An exposed leucine, set on a helix among charged side chains, marks this site on nicotinate-nucleotide pyrophosphorylase [carboxylating] from Candidatus Altarchaeota. A 91-residue minibinder meets the site with its first two helices. All structures and effects here are computed rather than measured, and real binding may differ.

Target: MQEKILERKLLEMVEEDLGFYDITTAFTPSRRVGAEIIAKDAGIVSGIYELHTLFNLFNIKSKSRLRDGERIKRNQRIFSLKGNSRDILIVERIALNILSRMSGISSLTRKFINKVEKINPKIRIAATRKTSPLFSYFEKKAVKVAGGDTHRLSMGDEVLIKDNHLKLFGGVERALRTAKKETSFSHKIEIEVNEVKDAILAARNGADIIMLDNMSIREIKKVVSELEKMGLRENVILEVSGGINLENISDYAKTNVDVISIGALTHSAPALDFSLEIL

Starting binder: SDEEEDEEFFQIWKRIFRRYFAYFAGYIDQLRAQGASDKELAEALRDFREWSKKLMVPLFARYGKSEKDWEELWEELLRENPDMKRLSRYR

Each variant is compared with its parent, the best design so far.

## Position 5

What does removing a charge from the binder's first helix with p.Glu5Gln do?

Result: Predicted affinity is essentially unchanged, and the parent stays. The salt bridge to target Lys4 dwindles to a glancing contact, suggesting that it contributes little.

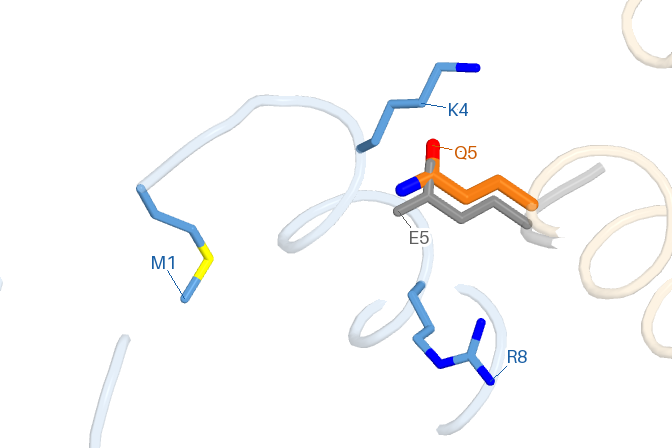
The p.Glu5Gln substitution near target Lys4 and Arg8, with the old side chain gray, the new one orange and target residues blue. Throughout, dashed lines are the polar contacts of just the one model drawn; only those that persist from model to model count as bonds in the text.

## Position 55

How does an aromatic ring in the second helix, p.Leu55Tyr, fare?

Result: The predicted effect is negative. Leucine only grazes target Phe58, Asn59 and Asp87. Tyrosine may be too bulky here, but the variant cannot be placed reliably.

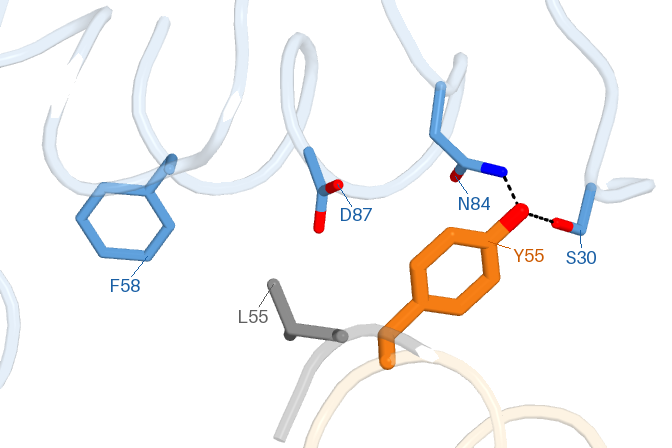
The p.Leu55Tyr substitution beside target Phe58 and Asp87.

## Positions 19 and 23

What follows from pairing p.Arg19Tyr and p.Tyr23Met in the first helix?

Result: The pair is expected to reduce affinity. Binder Arg19 hydrogen-bonds to the target backbone at Glu15, and binder Tyr23 at Leu18 and Gly19. Disturbing these bonds may be the cost, though the new arrangement is uncertain.

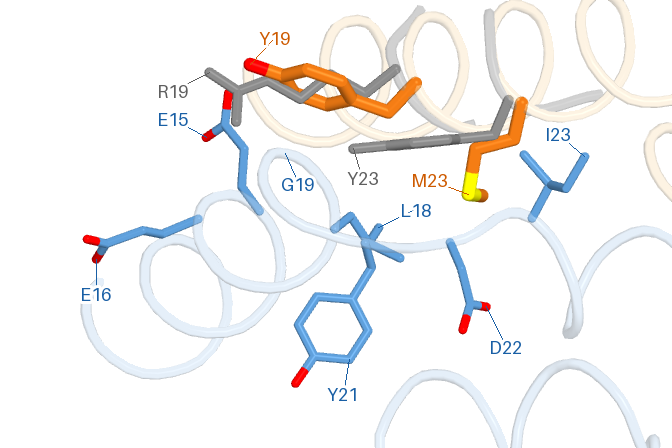
The p.Arg19Tyr and p.Tyr23Met substitutions near target Glu15, Leu18 and Gly19.

## Position 12

Does the first helix suit a larger side chain, p.Ile12Tyr?

Result: Affinity is predicted to fall. Isoleucine rests against target Leu11, whereas the variant has no dependable placement. A compact aliphatic group probably fits better than a long ring.

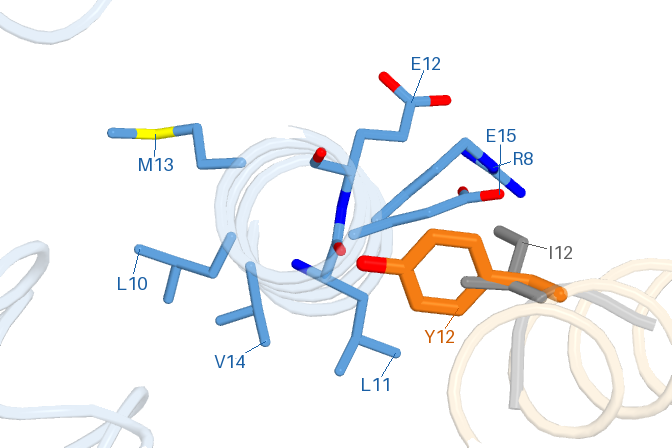
The p.Ile12Tyr variant laid onto the parent's pose, near target Arg8, Leu11 and Glu12.

## Position 47

What happens with p.Asp47Ser in the second helix?

Result: This substitution is expected to reduce affinity. Aspartate forms a salt bridge with target Arg86, which neutral serine cannot do. That loss may explain why no clear binding mode emerges.

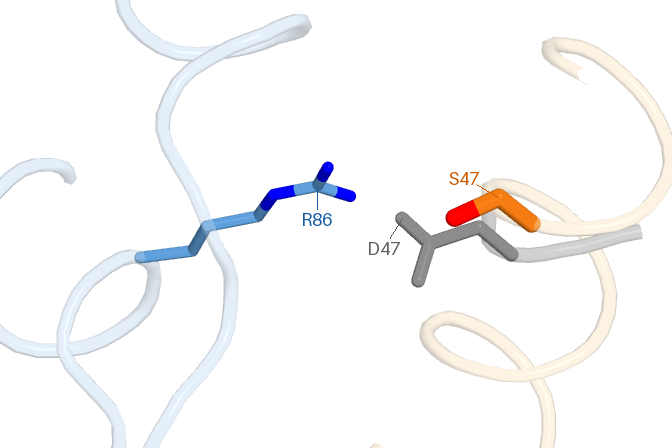
The p.Asp47Ser substitution beside target Arg86.

## Positions 9 and 23

What if the first helix trades rings for smaller groups, through p.Phe9Leu and p.Tyr23Asn?

Result: The predicted effect is positive, and both are carried forward. Binder Leu9 still lies against target Lys4, Glu7 and Arg8, but leaves Leu11. Binder Asn23 gives up tyrosine's packing and its bond to target Gly19, keeping the hydrogen bond to the Leu18 backbone.

Elsewhere, binder Asp6 pairs with target Lys4 and binder Leu55 meets target Phe58, while binder Arg19 loses its backbone bond. The interface may settle better overall, but neither substitution can be credited alone.

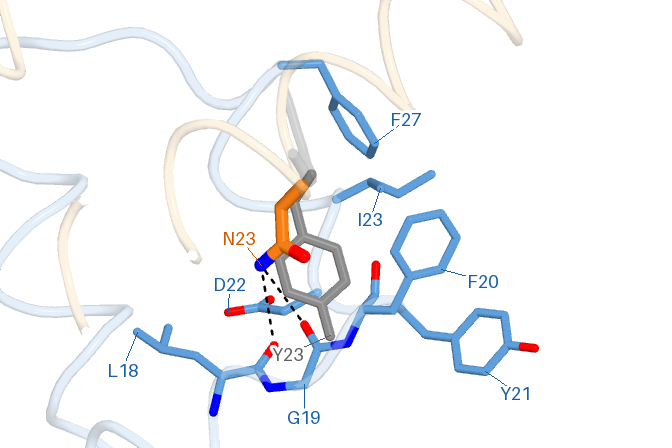
The p.Tyr23Asn substitution near target Leu18, Gly19 and Ile23.

## Positions 8 and 55

How does p.Leu55Tyr behave in this parent, alongside p.Glu8Asn in the first helix?

Result: Lower affinity is expected. Binder position 8 loses only a faint touch on target Arg8. Binder Tyr55 lies against target Asp87 instead of Phe58, while binder Asp47 and Trp51 lose their bonds to target Arg86 and Asp87, respectively. Since tyrosine is also unfavorable alone, it plausibly disrupts this polar patch.

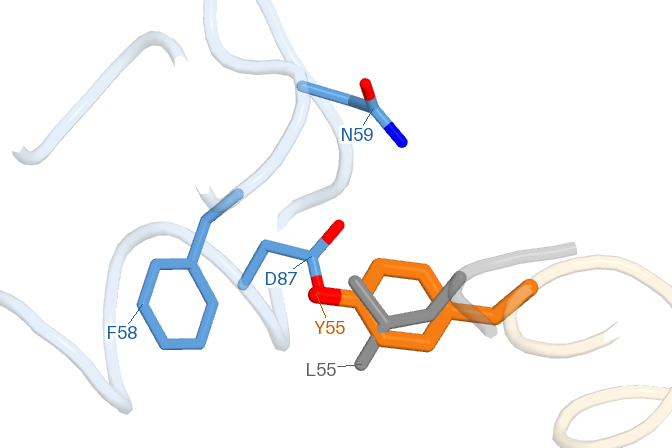
The p.Leu55Tyr substitution among target Phe58, Asn59 and Asp87.

## Positions 16 and 27

What comes of p.Ile16Asn with p.Tyr27Ile, both in the first helix?

Result: The predicted effect is strongly negative. Binder Ile16 sits against target Leu11 and Glu15, and binder Tyr27 covers target Ile23, Ala26 and Phe27. A polar amide and a shorter side chain could each spoil this packing, but there is no trustworthy structure to show how.

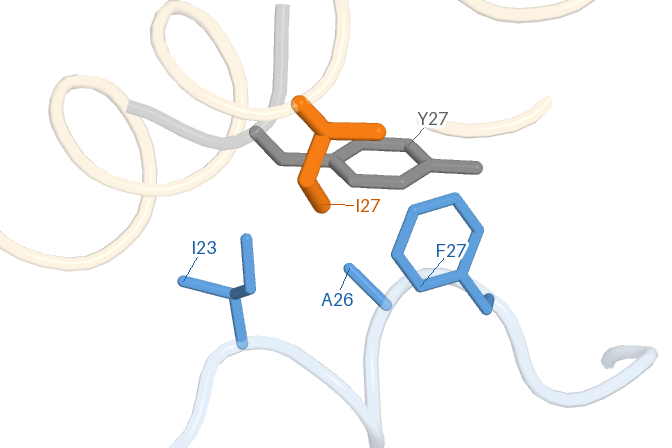
The p.Tyr27Ile substitution facing target Ile23, Ala26 and Phe27.

## Positions 20 and 26

How does the first helix respond to p.Tyr20Leu and p.Gly26Arg?

Result: Together they are expected to enhance affinity greatly, giving a new parent. Binder Leu20 keeps tyrosine's contacts with target Leu18 and Ile90, and binder Arg26 brushes target Tyr21 and Ile23. Binder Arg19 regains its backbone bond, while binder Leu55 leaves target Phe58.

These modest shifts do not explain so large a gain. Leucine may suit the nonpolar surface better, and replacing flexible glycine may steady the helix.

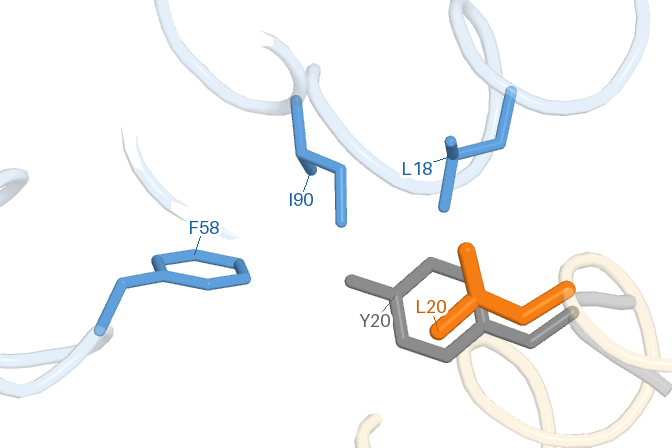
The p.Tyr20Leu substitution near target Leu18, Phe58 and Ile90.

## Positions 12 and 51

What about changing both helices, with p.Ile12Glu and p.Trp51Asn?

Result: Predicted affinity drops sharply. Binder Ile12 nestles against target Arg8, Leu11 and Glu12. Binder Trp51 spans target Thr25, Ser30, Arg86 and Ile90, hydrogen-bonding to Asn84 and Asp87. The variant's placement is unresolved; either a charge on nonpolar surface or the loss of the broad ring could be responsible.

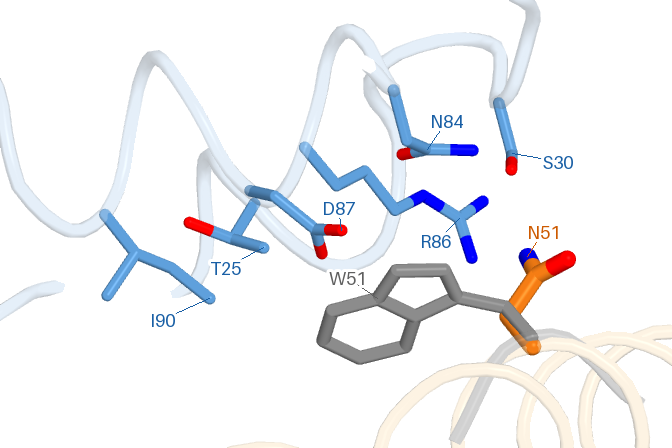
The p.Trp51Asn substitution laid onto the parent's pose, near target Asn84, Arg86, Asp87 and Ile90.

## Position 13

What does shrinking a first-helix side chain with p.Trp13Ser do?

Result: It is expected to enhance affinity, and is kept. Tryptophan contacts target Leu11, Leu57 and Phe58, while serine hardly reaches Leu11. However, binder Leu55 returns to target Phe58 and hydrogen-bonds through its backbone to target Asn59, which binder Pro58 now touches. Removing bulk may let the second helix settle, outweighing some contacts lost by binder Trp51 and Arg62.

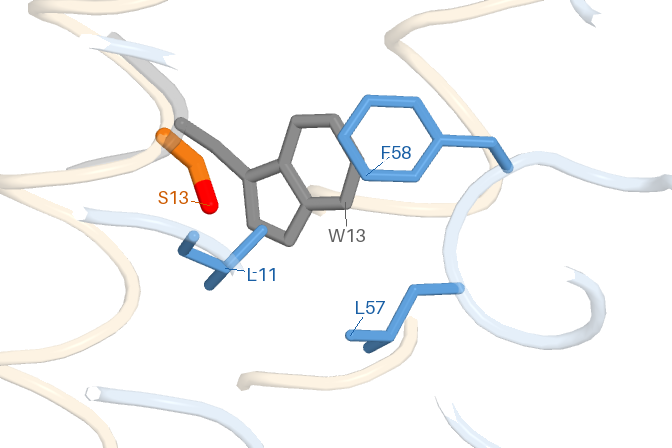
The p.Trp13Ser substitution beside target Leu11, Leu57 and Phe58.

## Position 27

Does deleting a hydroxyl with p.Tyr27Phe matter?

Result: The predicted effect is neutral, so tyrosine stays. Either ring covers target Ile23, Ala26 and Phe27, suggesting that the hydroxyl adds little.

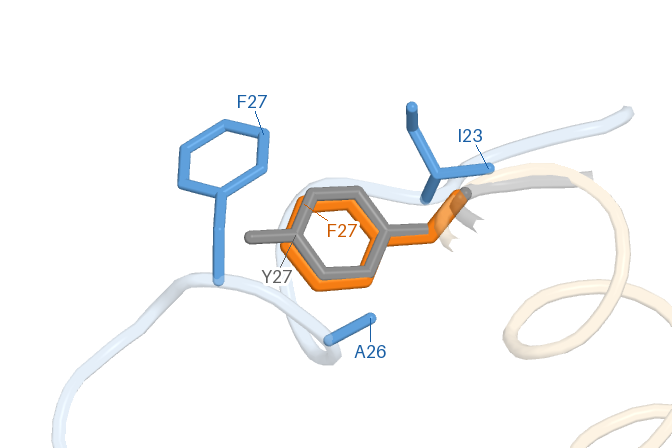
The p.Tyr27Phe substitution against target Ile23, Ala26 and Phe27.

## Positions 16 and 23

How do two size-preserving substitutions, p.Ile16Leu and p.Asn23Asp, compare with the parent?

Result: They are expected to reduce affinity. Binder position 16 shifts from target Leu11 and Glu15 to Val14, Leu18 and Phe58. Binder Asp23 still touches target Tyr21 but loses the bond to the Leu18 backbone, probably because aspartate lacks the amide's hydrogen-bond donor. Either change could account for the decline.

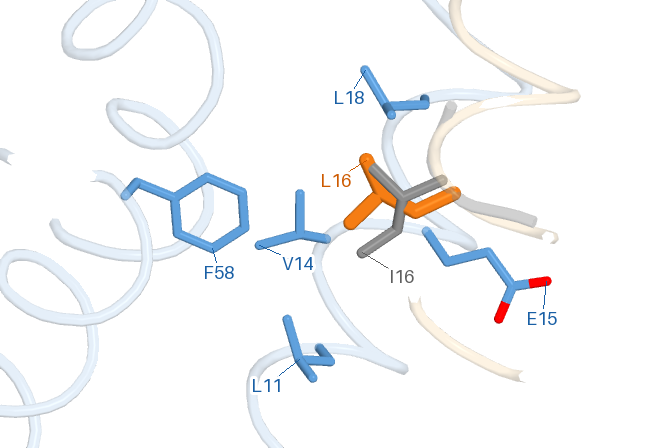
The p.Ile16Leu substitution among target Leu11, Val14, Glu15, Leu18 and Phe58.

## Positions 19 and 39

What is the effect of p.Arg19Lys with a second-helix charge reversal, p.Lys39Glu?

Result: Little change in affinity is predicted, and neither is kept. Binder Lys19 preserves arginine's packing and its bond to the backbone of target Glu15, though not the salt bridge. Binder position 39 makes no lasting contact either way.

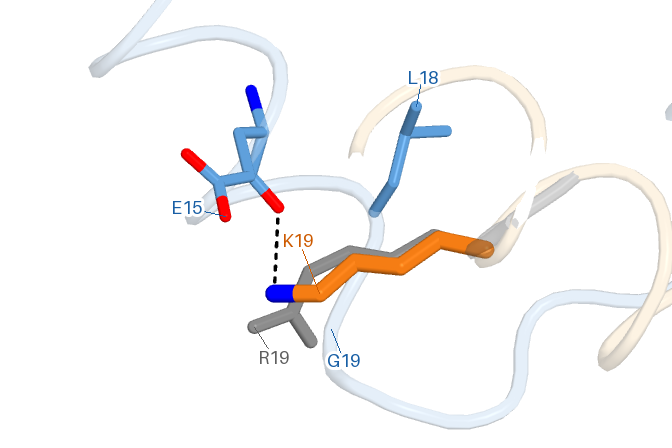
The p.Arg19Lys substitution near target Glu15, Leu18 and Gly19.

## What this target wants

The best design is the p.Trp13Ser variant, which inherits p.Phe9Leu, p.Tyr20Leu, p.Tyr23Asn and p.Gly26Arg. Its predicted affinity is far above that of the start.

Final binder: SDEEEDEELFQISKRIFRRLFANFARYIDQLRAQGASDKELAEALRDFREWSKKLMVPLFARYGKSEKDWEELWEELLRENPDMKRLSRYR

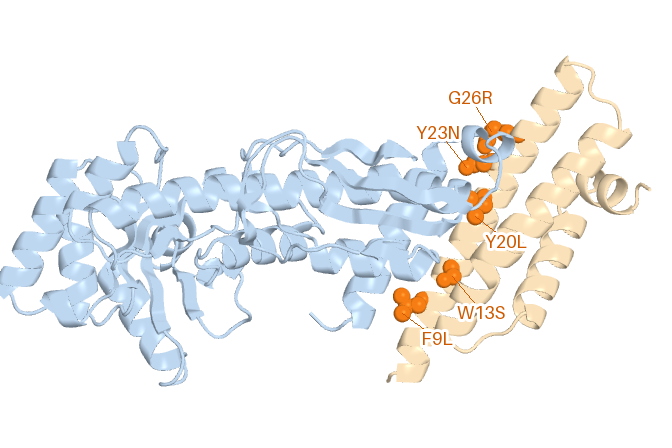
The final complex, with the target pale blue, the binder pale orange and side chains that differ from the start as orange spheres.

On the binder's first helix, the predictions favor aliphatic side chains at 9, 12, 16 and 20, following the target helix that carries Leu11 and Leu18. They also favor a small residue at 13, hydrogen-bond donors at 19 and 23 for the target backbone, and an aromatic ring at 27. Arginine at 26 is favored in company with Leu20, and several other preferences likewise rest on paired substitutions.

On the second helix, they favor binder Asp47 and Trp51 around target Arg86, and binder Leu55 against target Phe58. They argue against tyrosine at binder positions 12 or 55, removing the charge at 47, and combinations that put polar side chains at 12 or 16.